# A nanobody against a Methanoregulaceae response regulator receiver protein

Target, the response regulator receiver protein or one domain of it: MRPPLKIFYMEDDSQLADLLDCRLKKLGYDVCGHADNAGAAVDGIRTSEPDIALLDIELQGRNEGIAVGDYLLNNTDIPFVYMTGHDESEILEQARRTVPDGFLLKPFDERQLRVAVEMAMRKD

Starting nanobody, numbered sequentially along the chain: QVQLVESGGALVQPGGSLRLSCAASGFTSPIRKSRWYRQAPGKEREWVAGMVHNSGFTSYEDSVKGRFTISRDDARNTVYLQMNSLKPEDTAVYYCNVLSGRWYWGQGTQVTVSS

Predicted complex (target, then binder):
């Protein structure tokens, strides 16, 4: 029997964070941590050792989600998926350069969330 | 011993095509992501293209989008960069960069686009 996937997420809006947390648990994932800034996210990821990270690009201080993605890319083998409300911008080009395992365009539903996680975790 | 060897760089005329290869050997873990970078004389190394191997997702720098295609052959453990409609500003040393537990760099291959 395989344990549920451990997911860490980064979201600074408390209402959106509560909603995301609920959706992930409903889908059967293990939410092992969350953060609302890059420093806490890096620390939490090191401590909880997630299977996958979900990173909101649009945080206070701009580009904090991308900074965490860059950290994960260069220091870990942990898959990561960006969550964003915009589909074009200079910020998206910066995000693409970190070669993320996927993008979720807000607003997204439970099916889109599940598919993004499953695609990021695919090994074949 | 882990090795990345780029090949396929050549002198071509504007409008021409080249395919660069990045042959990987000695890796104990599958390549999960790959990137191509290039460095023109006197300039900083710049990102060109990236690929997530398990999903096939690709991304490109704007100046090469539509002209360059990153791909792979898992059986040969090789990453490719197909370069079409080459321009003089594409002249650079091209570097392969792959993630397998950590990032590894190749030695580079020279592409020169000149009439």
């Amino acid at each position: 029997m395989r344990p549920p996937l451990k997911i860490f997420y980064m979201e600074d809006d408390s209402q959106l964070a509560d909603l995301l947390d609920c959706r992930l648990k409903k889908l059967g994932y293990d939410v092992c941590g969350h953060a609302d800034n890059a420093g806490a996210a890096v620390d939490g990821i090191r401590t909880s050792e997630p299977d996958i990270a979900l990173l909101d690009i649009e945080l206070q201080g701009r580009n904090e989600g991308i900074a965490v993605g860059d950290y994960l890319l260069n220091n870990t083998d942990i898959p990561f998926v960006y969550m964003t409300g915009h589909d074009e911008s200079e910020i998206l080009e910066q995000a693409r350069r970190t070669v993320p395992d996927g993008f979720l365009l807000k607003p997204f539903d439970e099916r889109q969330l599940r598919v993004a996680v499953e695609m990021a975790m695919r090994k074949d | 011993q882990v090795q990345l060897v780029e090949s396929g760089g050549a002198l071509v005329q504007p409008g021409g095509s080249l395919r660069l290869s990045c042959a990987a050997s000695g890796f104990t873990s599958p390549i999960r992501k790959s990137r191509w970078y290039r460095q023109a004389p006197g300039k900083e190394r710049e990102w060109v293209a990236g690929m997530v191997h398990n999903s096939g997702f690709t991304s490109y720098e704007d100046s090469v989008k539509g002209r360059f295609t990153i791909s792979r052959d898992d059986a040969r453990n090789t990453v490719y960069l197909q370069m079409n409609s080459l321009k003089p500003e594409d002249t650079a040393v091209y570097y392969c960069n792959v993630l397998s537990g950590r990032w590894y760099w190749g030695q580079g291959t020279q592409v020169t686009v000149s009439s």

All structures and binding effects here were computed rather than measured, and may be mistaken.

## R32S, K33R, N54S and F57G

In the binder's CDR1, Arg32 formed salt bridges with target Asp77 and Asp101, while Lys33 paired with Asp101 and touched Leu73 and Val99. In CDR2, Asn54 hydrogen-bonded to the backbone of target Arg122, and Phe57 had no steady partner.

As I read the prediction, these four mutations were a large loss for binding. No reliable pose emerged, and no single mutation could be blamed. The starting design remained the parent sequence, the best so far and the basis for the next variant.

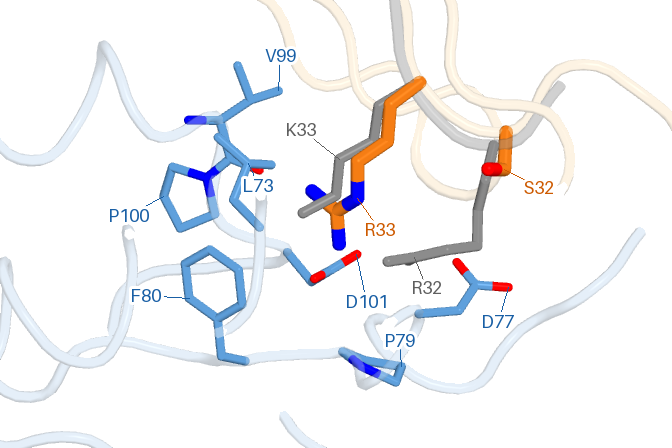
K33R and R32S laid onto the parent's pose near target Asp77, Val99 and Asp101, with old side chains gray, new ones orange and target residues blue. Each close-up shows one of several predicted models, with close polar atoms joined by dashes; the text follows the consensus of the predictions, so the two can differ.

## F57I

This variant replaced the binder's Phe57, which lacked a steady target contact, with a smaller, branched hydrophobic residue.

For predicted binding, F57I was inconsequential. Ile57 only grazed target Asp101 and Gly102, so the ring probably contributed little in this pose. The parent sequence was retained.

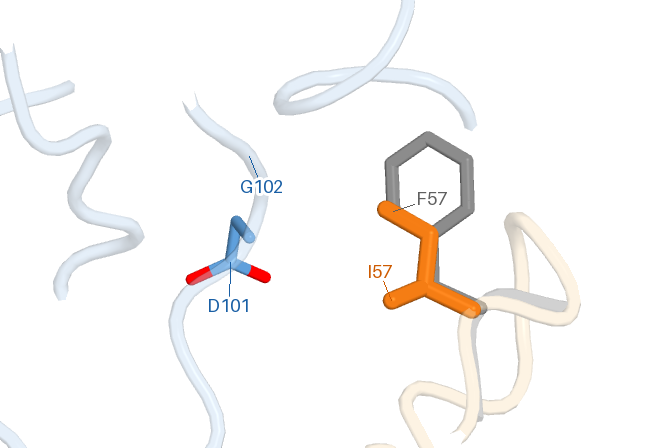
F57I beside target Asp101 and Gly102.

## R32S

Besides its two salt bridges, the binder's Arg32 packed against target Asp77 and hydrogen-bonded to its backbone.

The R32S variant's predicted affinity was lower than that of the parent sequence, and it was dropped. Its pose was uncertain, but a short, neutral serine presumably could not span the two acidic loop residues.

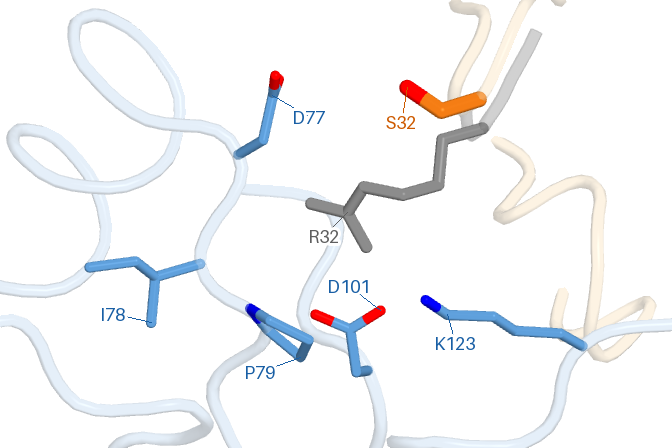
R32S near target Asp77, Pro79 and Asp101.

## R35N

The binder's Arg35, in CDR1, lay against Val99 in a target loop.

Under R35N, the modelled interaction was strongly disfavoured, and the parent sequence stood. No dependable pose was found. Arginine has a long hydrocarbon stem that can cover a nonpolar neighbour, and asparagine may have been too short to do so.

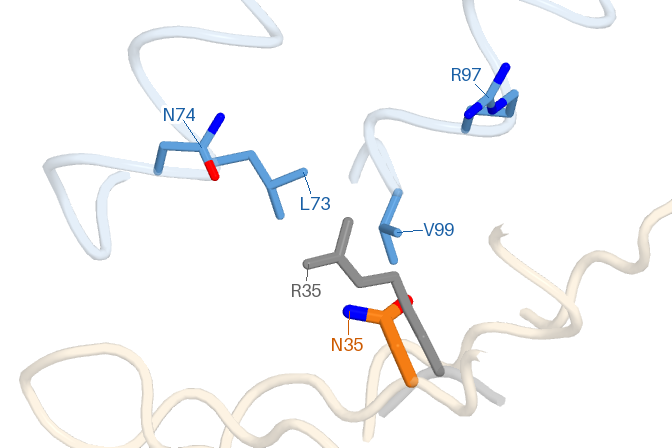
R35N near target Leu73, Asn74, Arg97 and Val99.

## R32Q

Here a fairly long, neutral amide replaced the binder's Arg32, the partner of target Asp77 and Asp101.

With R32Q, predicted binding went down sharply, and the variant was discarded. The pose was unresolved. Glutamine can donate hydrogen bonds but cannot form salt bridges, which suggested that polarity alone was insufficient.

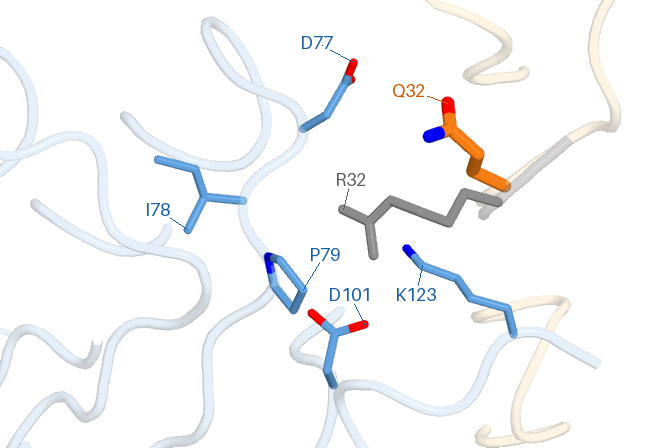
R32Q near target Asp77, Pro79 and Asp101.

## R32H

This mutation put an imidazole ring where the binder's Arg32 had bridged the same two target aspartates.

Set against the parent sequence, R32H was predicted to be inferior and was not kept. It gave no trustworthy pose. Histidine is shorter than arginine and mostly uncharged at neutral pH, so it probably supplied neither the reach nor the charge.

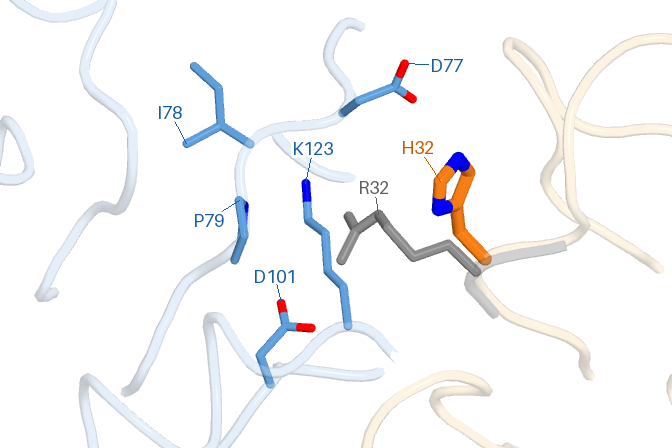
R32H near target Asp77, Pro79 and Asp101.

## V52I, N54H, S55N and W103R

In the binder's CDR2, Val52 touched target Val99, Asn54 touched Arg122, and Ser55 had no steady contact. In CDR3, Trp103 packed against target Leu73 and hydrogen-bonded to its backbone.

By my reading, this combination was a large predicted loss for binding. With four changes and no reliable pose, the cause remained unclear. The parent sequence was unchanged.

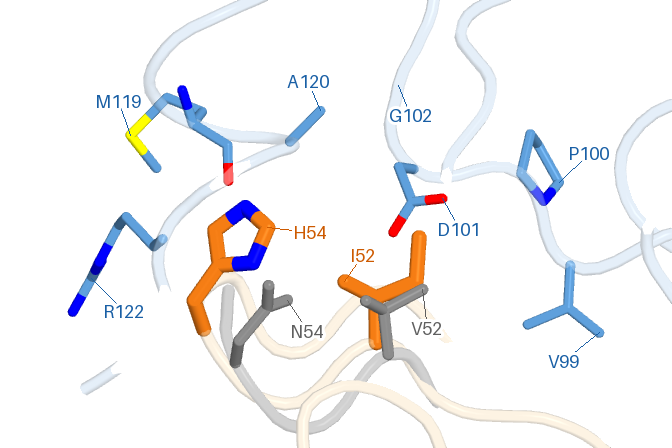
N54H and V52I near target Val99, Asp101 and Arg122.

## R35P

Proline replaced the binder's Arg35, which had rested on target Val99.

For predicted binding, R35P was very harmful, and it was rejected. The variant could not be placed with confidence. Proline removed the long side chain and also the backbone NH, so it may have disturbed the nanobody's own fold as well.

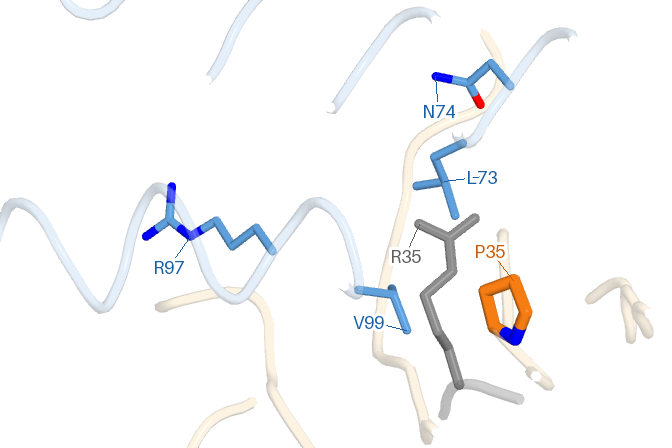
R35P near target Leu73, Asn74, Arg97 and Val99.

## W103S

This variant put a small polar residue in place of the binder's Trp103, which had packed on and hydrogen-bonded to Leu73 in a target helix.

Its predicted affinity was much higher than that of the parent sequence, and it became the new parent. Ser103 made no steady target contact. Elsewhere, binder Leu99 now packed on target Asp77, the backbone of binder Gly101 hydrogen-bonded to that aspartate, and Arg32 reached target Pro79. Removing the bulky ring probably let CDR3 settle against this loop. A residue can make good-looking contacts while obstructing a better arrangement.

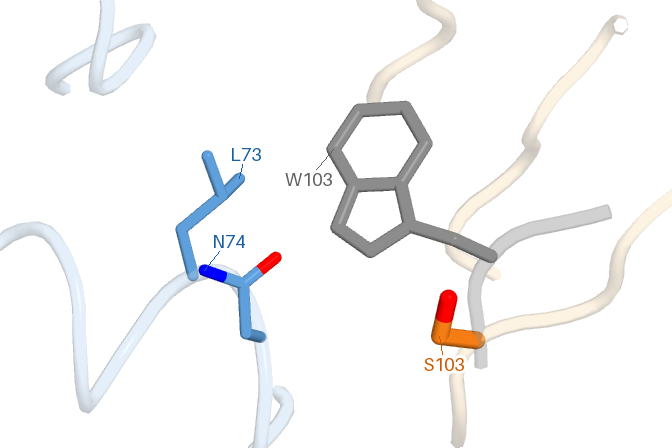
W103S beside target Leu73 and Asn74.

## R32L

In the new parent sequence, the binder's Arg32 paired with target Asp77 and Asp101 and packed on Pro79.

Under R32L, the modelled interaction was strongly disfavoured, so arginine stayed. Leu32 packed against target Asp77 but could form neither salt bridge. As with serine, glutamine and histidine, the likely problem was the loss of a long, positive side chain.

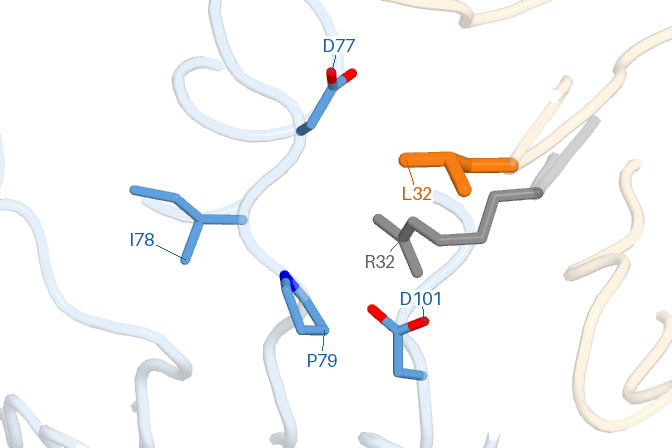
R32L near target Asp77, Pro79 and Asp101.

## R35K, S59E, L99I and G101L

The binder's Arg35 now packed on target Leu73 and Val99 and hydrogen-bonded to Asn74. Ser59, in CDR2, touched target Arg96, while binder Leu99 and Gly101 both met Asp77.

With these mutations, predicted binding fell steeply, and none was carried forward. No credible pose was available to explain the fall. Since lysine arrived with three other changes, this did not settle whether it could replace Arg35.

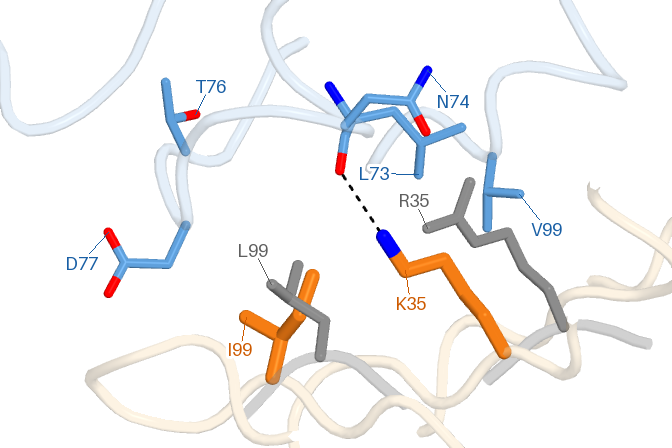
R35K and L99I near target Leu73, Asn74, Asp77 and Val99.

## S59G

This mutation removed the side chain of the binder's Ser59, which packed against Arg96 in a target helix.

Compared with the parent sequence, S59G was predicted to be far inferior and was set aside. Gly59 hardly reached target Arg96. Binder Trp47 and Phe57 gained contacts with target Arg96 and Asp101, respectively, but Leu99 lost Asp77. Reduced packing and a more flexible backbone may both have contributed.

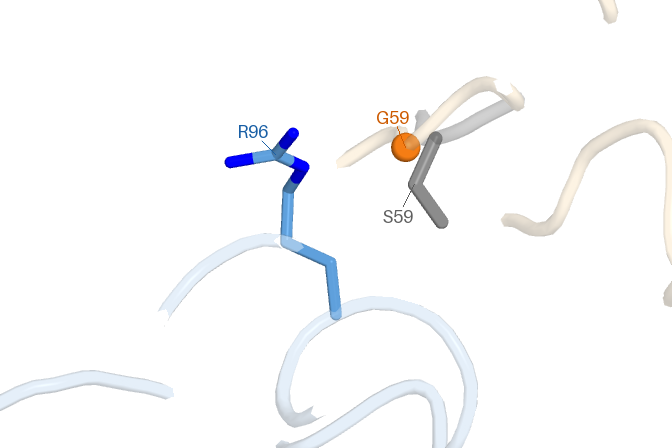
S59G beside target Arg96.

## R35Y

An aromatic ring replaced the binder's Arg35, which had contacted target Leu73, Asn74 and Val99.

I read R35Y as a large loss for predicted binding, and the parent sequence stood. The pose was uncertain. Together with asparagine and proline, tyrosine suggested that bulk alone was not enough, and that arginine's flexible reach and hydrogen-bonding tip mattered.

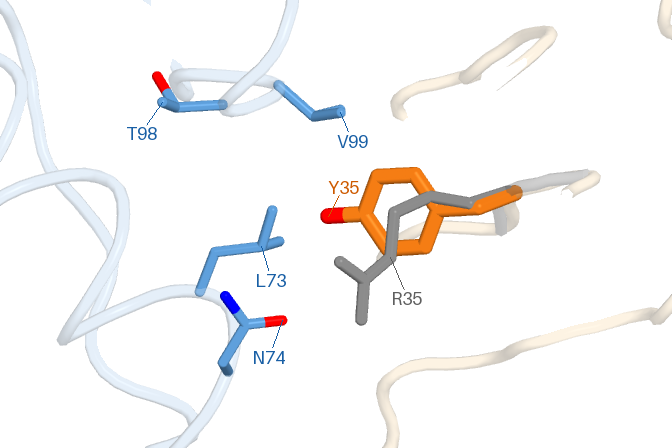
R35Y laid onto the parent's pose near target Leu73, Asn74 and Val99.

## S59W

The binder's Ser59, which touched only target Arg96, was exchanged for the largest aromatic residue.

For predicted binding, S59W was beneficial, and this variant became the parent sequence. Trp59 packed against target Arg96, Val99, Pro100 and Phe103, and hydrogen-bonded to the Pro100 backbone. The indole probably covered a largely nonpolar patch that serine and glycine left open.

Other contacts shifted too. Binder Arg35 traded its bond to target Asn74 for one to the Arg97 backbone, while Lys33 and Trp47 gained packing on Leu73 and Arg96, respectively. Arg32 lost its Asp77 salt bridge and Pro79 contact.

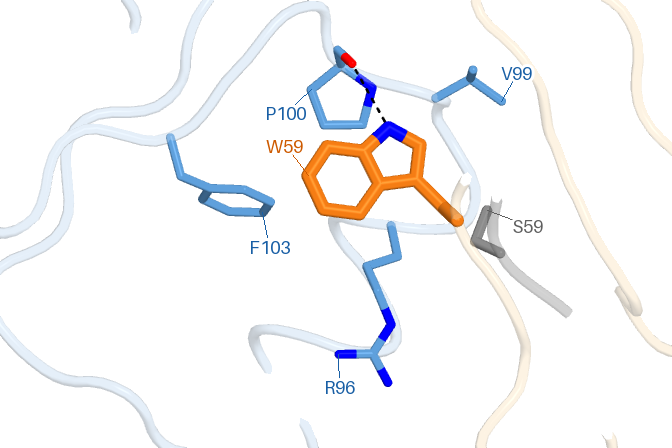
S59W among target Arg96, Val99, Pro100 and Phe103.

## R35Q, S55L, F57N and L99Y

The binder's Arg35 bonded to the target Arg97 backbone and packed on Val99. Ser55 grazed target Met119, Phe57 packed on Asp101 and Met119, and binder Leu99 touched Leu73.

This variant's predicted affinity was much lower than that of the parent sequence, and it was dropped. Yet Leu55 packed on target Met119 and Arg122, and Tyr99 lay along Asn74 to Asp77, bonding to the Asn75 backbone. Against those gains, Gln35 lacked the Arg97 bond, Asn57 only brushed Asp101, and binder Gly101 lost its bond to Asp77. Losing Arg35 was a plausible cause, though not an isolated one.

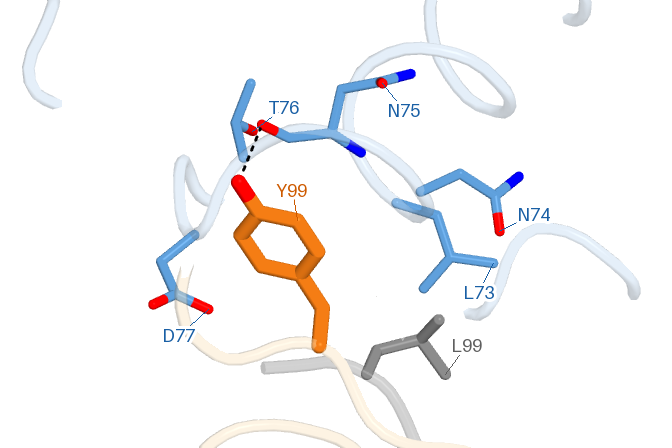
L99Y beside target Leu73 through Asp77.

## S34A, N54H, W59S and R102G

The binder's Trp59 covered the patch around target Pro100. Binder Ser34 only brushed target Val99, Asn54 brushed Lys123 and Asp124, and Arg102 brushed Asn74.

Under these mutations, the modelled interaction was strongly disfavoured, and the parent sequence was retained. His54 bonded to the backbones of target Ala120 and Arg122, while Ala34 and binder Gly102 remained marginal. Ser59 kept only the Arg96 contact. Binder Arg32 switched its salt bridge from target Asp101 to Asp77, and Val52 and Phe57 also left Asp101. Given the S59W result, losing tryptophan probably explained part of the decline.

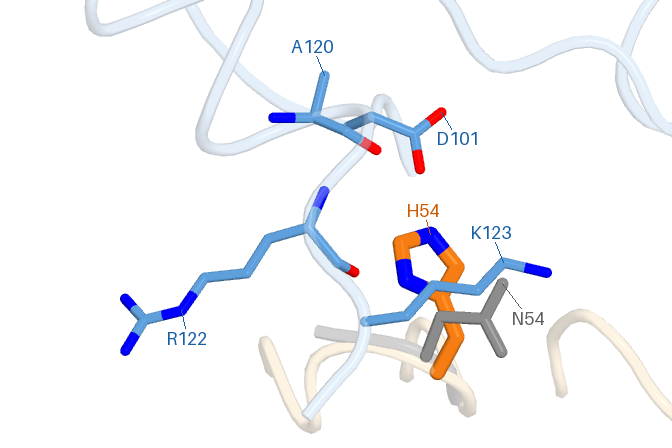
N54H near target Asp101, Ala120, Arg122 and Lys123.

## S55N, F57L, L99F and G101K

The binder's Ser55 lightly touched target Met119, and Phe57 packed on Asp101 and Met119. Binder Leu99 met target Leu73, and the Gly101 backbone bonded to Asp77.

With these mutations, predicted binding went up, and all four were kept. Asn55 hydrogen-bonded to the target Met119 backbone, Leu57 retained packing on Asp101, and Phe99 covered both Leu73 and Asn74. Lys101 kept the backbone bond to target Asp77 and added a backbone-to-backbone bond with Thr76, as binder Asn54 did with Asp124. The extra hydrogen bonds and broader packing may have secured both loops, but no one mutation could be credited.

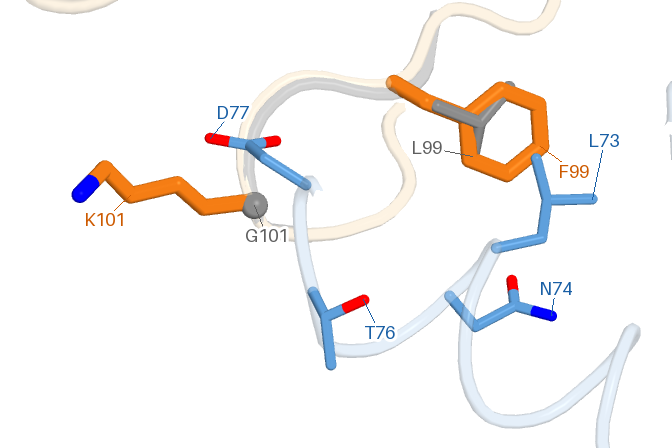
G101K and L99F near target Leu73, Asn74, Thr76 and Asp77.

## The resulting design

The last variant was the best overall, carrying W103S, S59W, S55N, F57L, L99F and G101K. It had a confidently modelled interface and was predicted to bind far better than the starting nanobody.

Final sequence: QVQLVESGGALVQPGGSLRLSCAASGFTSPIRKSRWYRQAPGKEREWVAGMVHNNGLTWYEDSVKGRFTISRDDARNTVYLQMNSLKPEDTAVYYCNVFSKRSYWGQGTQVTVSS

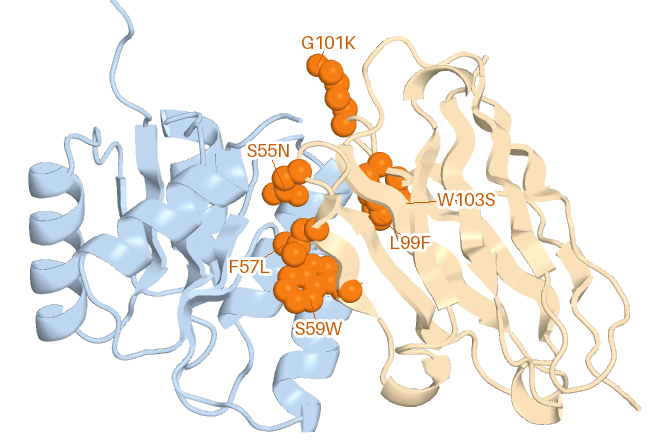
The whole final complex, with the target pale blue, the binder pale orange and side chains that differ from the start as orange spheres.

## What this target wants from a binder

The predictions favoured long, positive side chains facing target Asp77 and Asp101, supplied by binder Arg32 and Lys33, although Lys33 was never changed alone. They also favoured arginine at binder position 35, lying across target Val99 and bonding to the Arg97 backbone. Every single substitution tried at 32 or 35 lowered predicted binding.

At binder position 59, they favoured tryptophan, covering target Arg96, Val99, Pro100 and Phe103. At binder position 103, small serine was preferred to tryptophan, apparently because it let CDR3 approach target Asp77.

With less certainty, since the mutations came together, they favoured phenylalanine at 99 against target Leu73 and Asn74, asparagine at 55 beside Met119, leucine at 57, and lysine at 101, whose hydrogen bonds used its backbone.

The predictions argued against giving up either CDR1 arginine, shrinking position 59, or restoring tryptophan at 103. New contacts at the edges did not rescue variants that also gave up Arg35 or Trp59.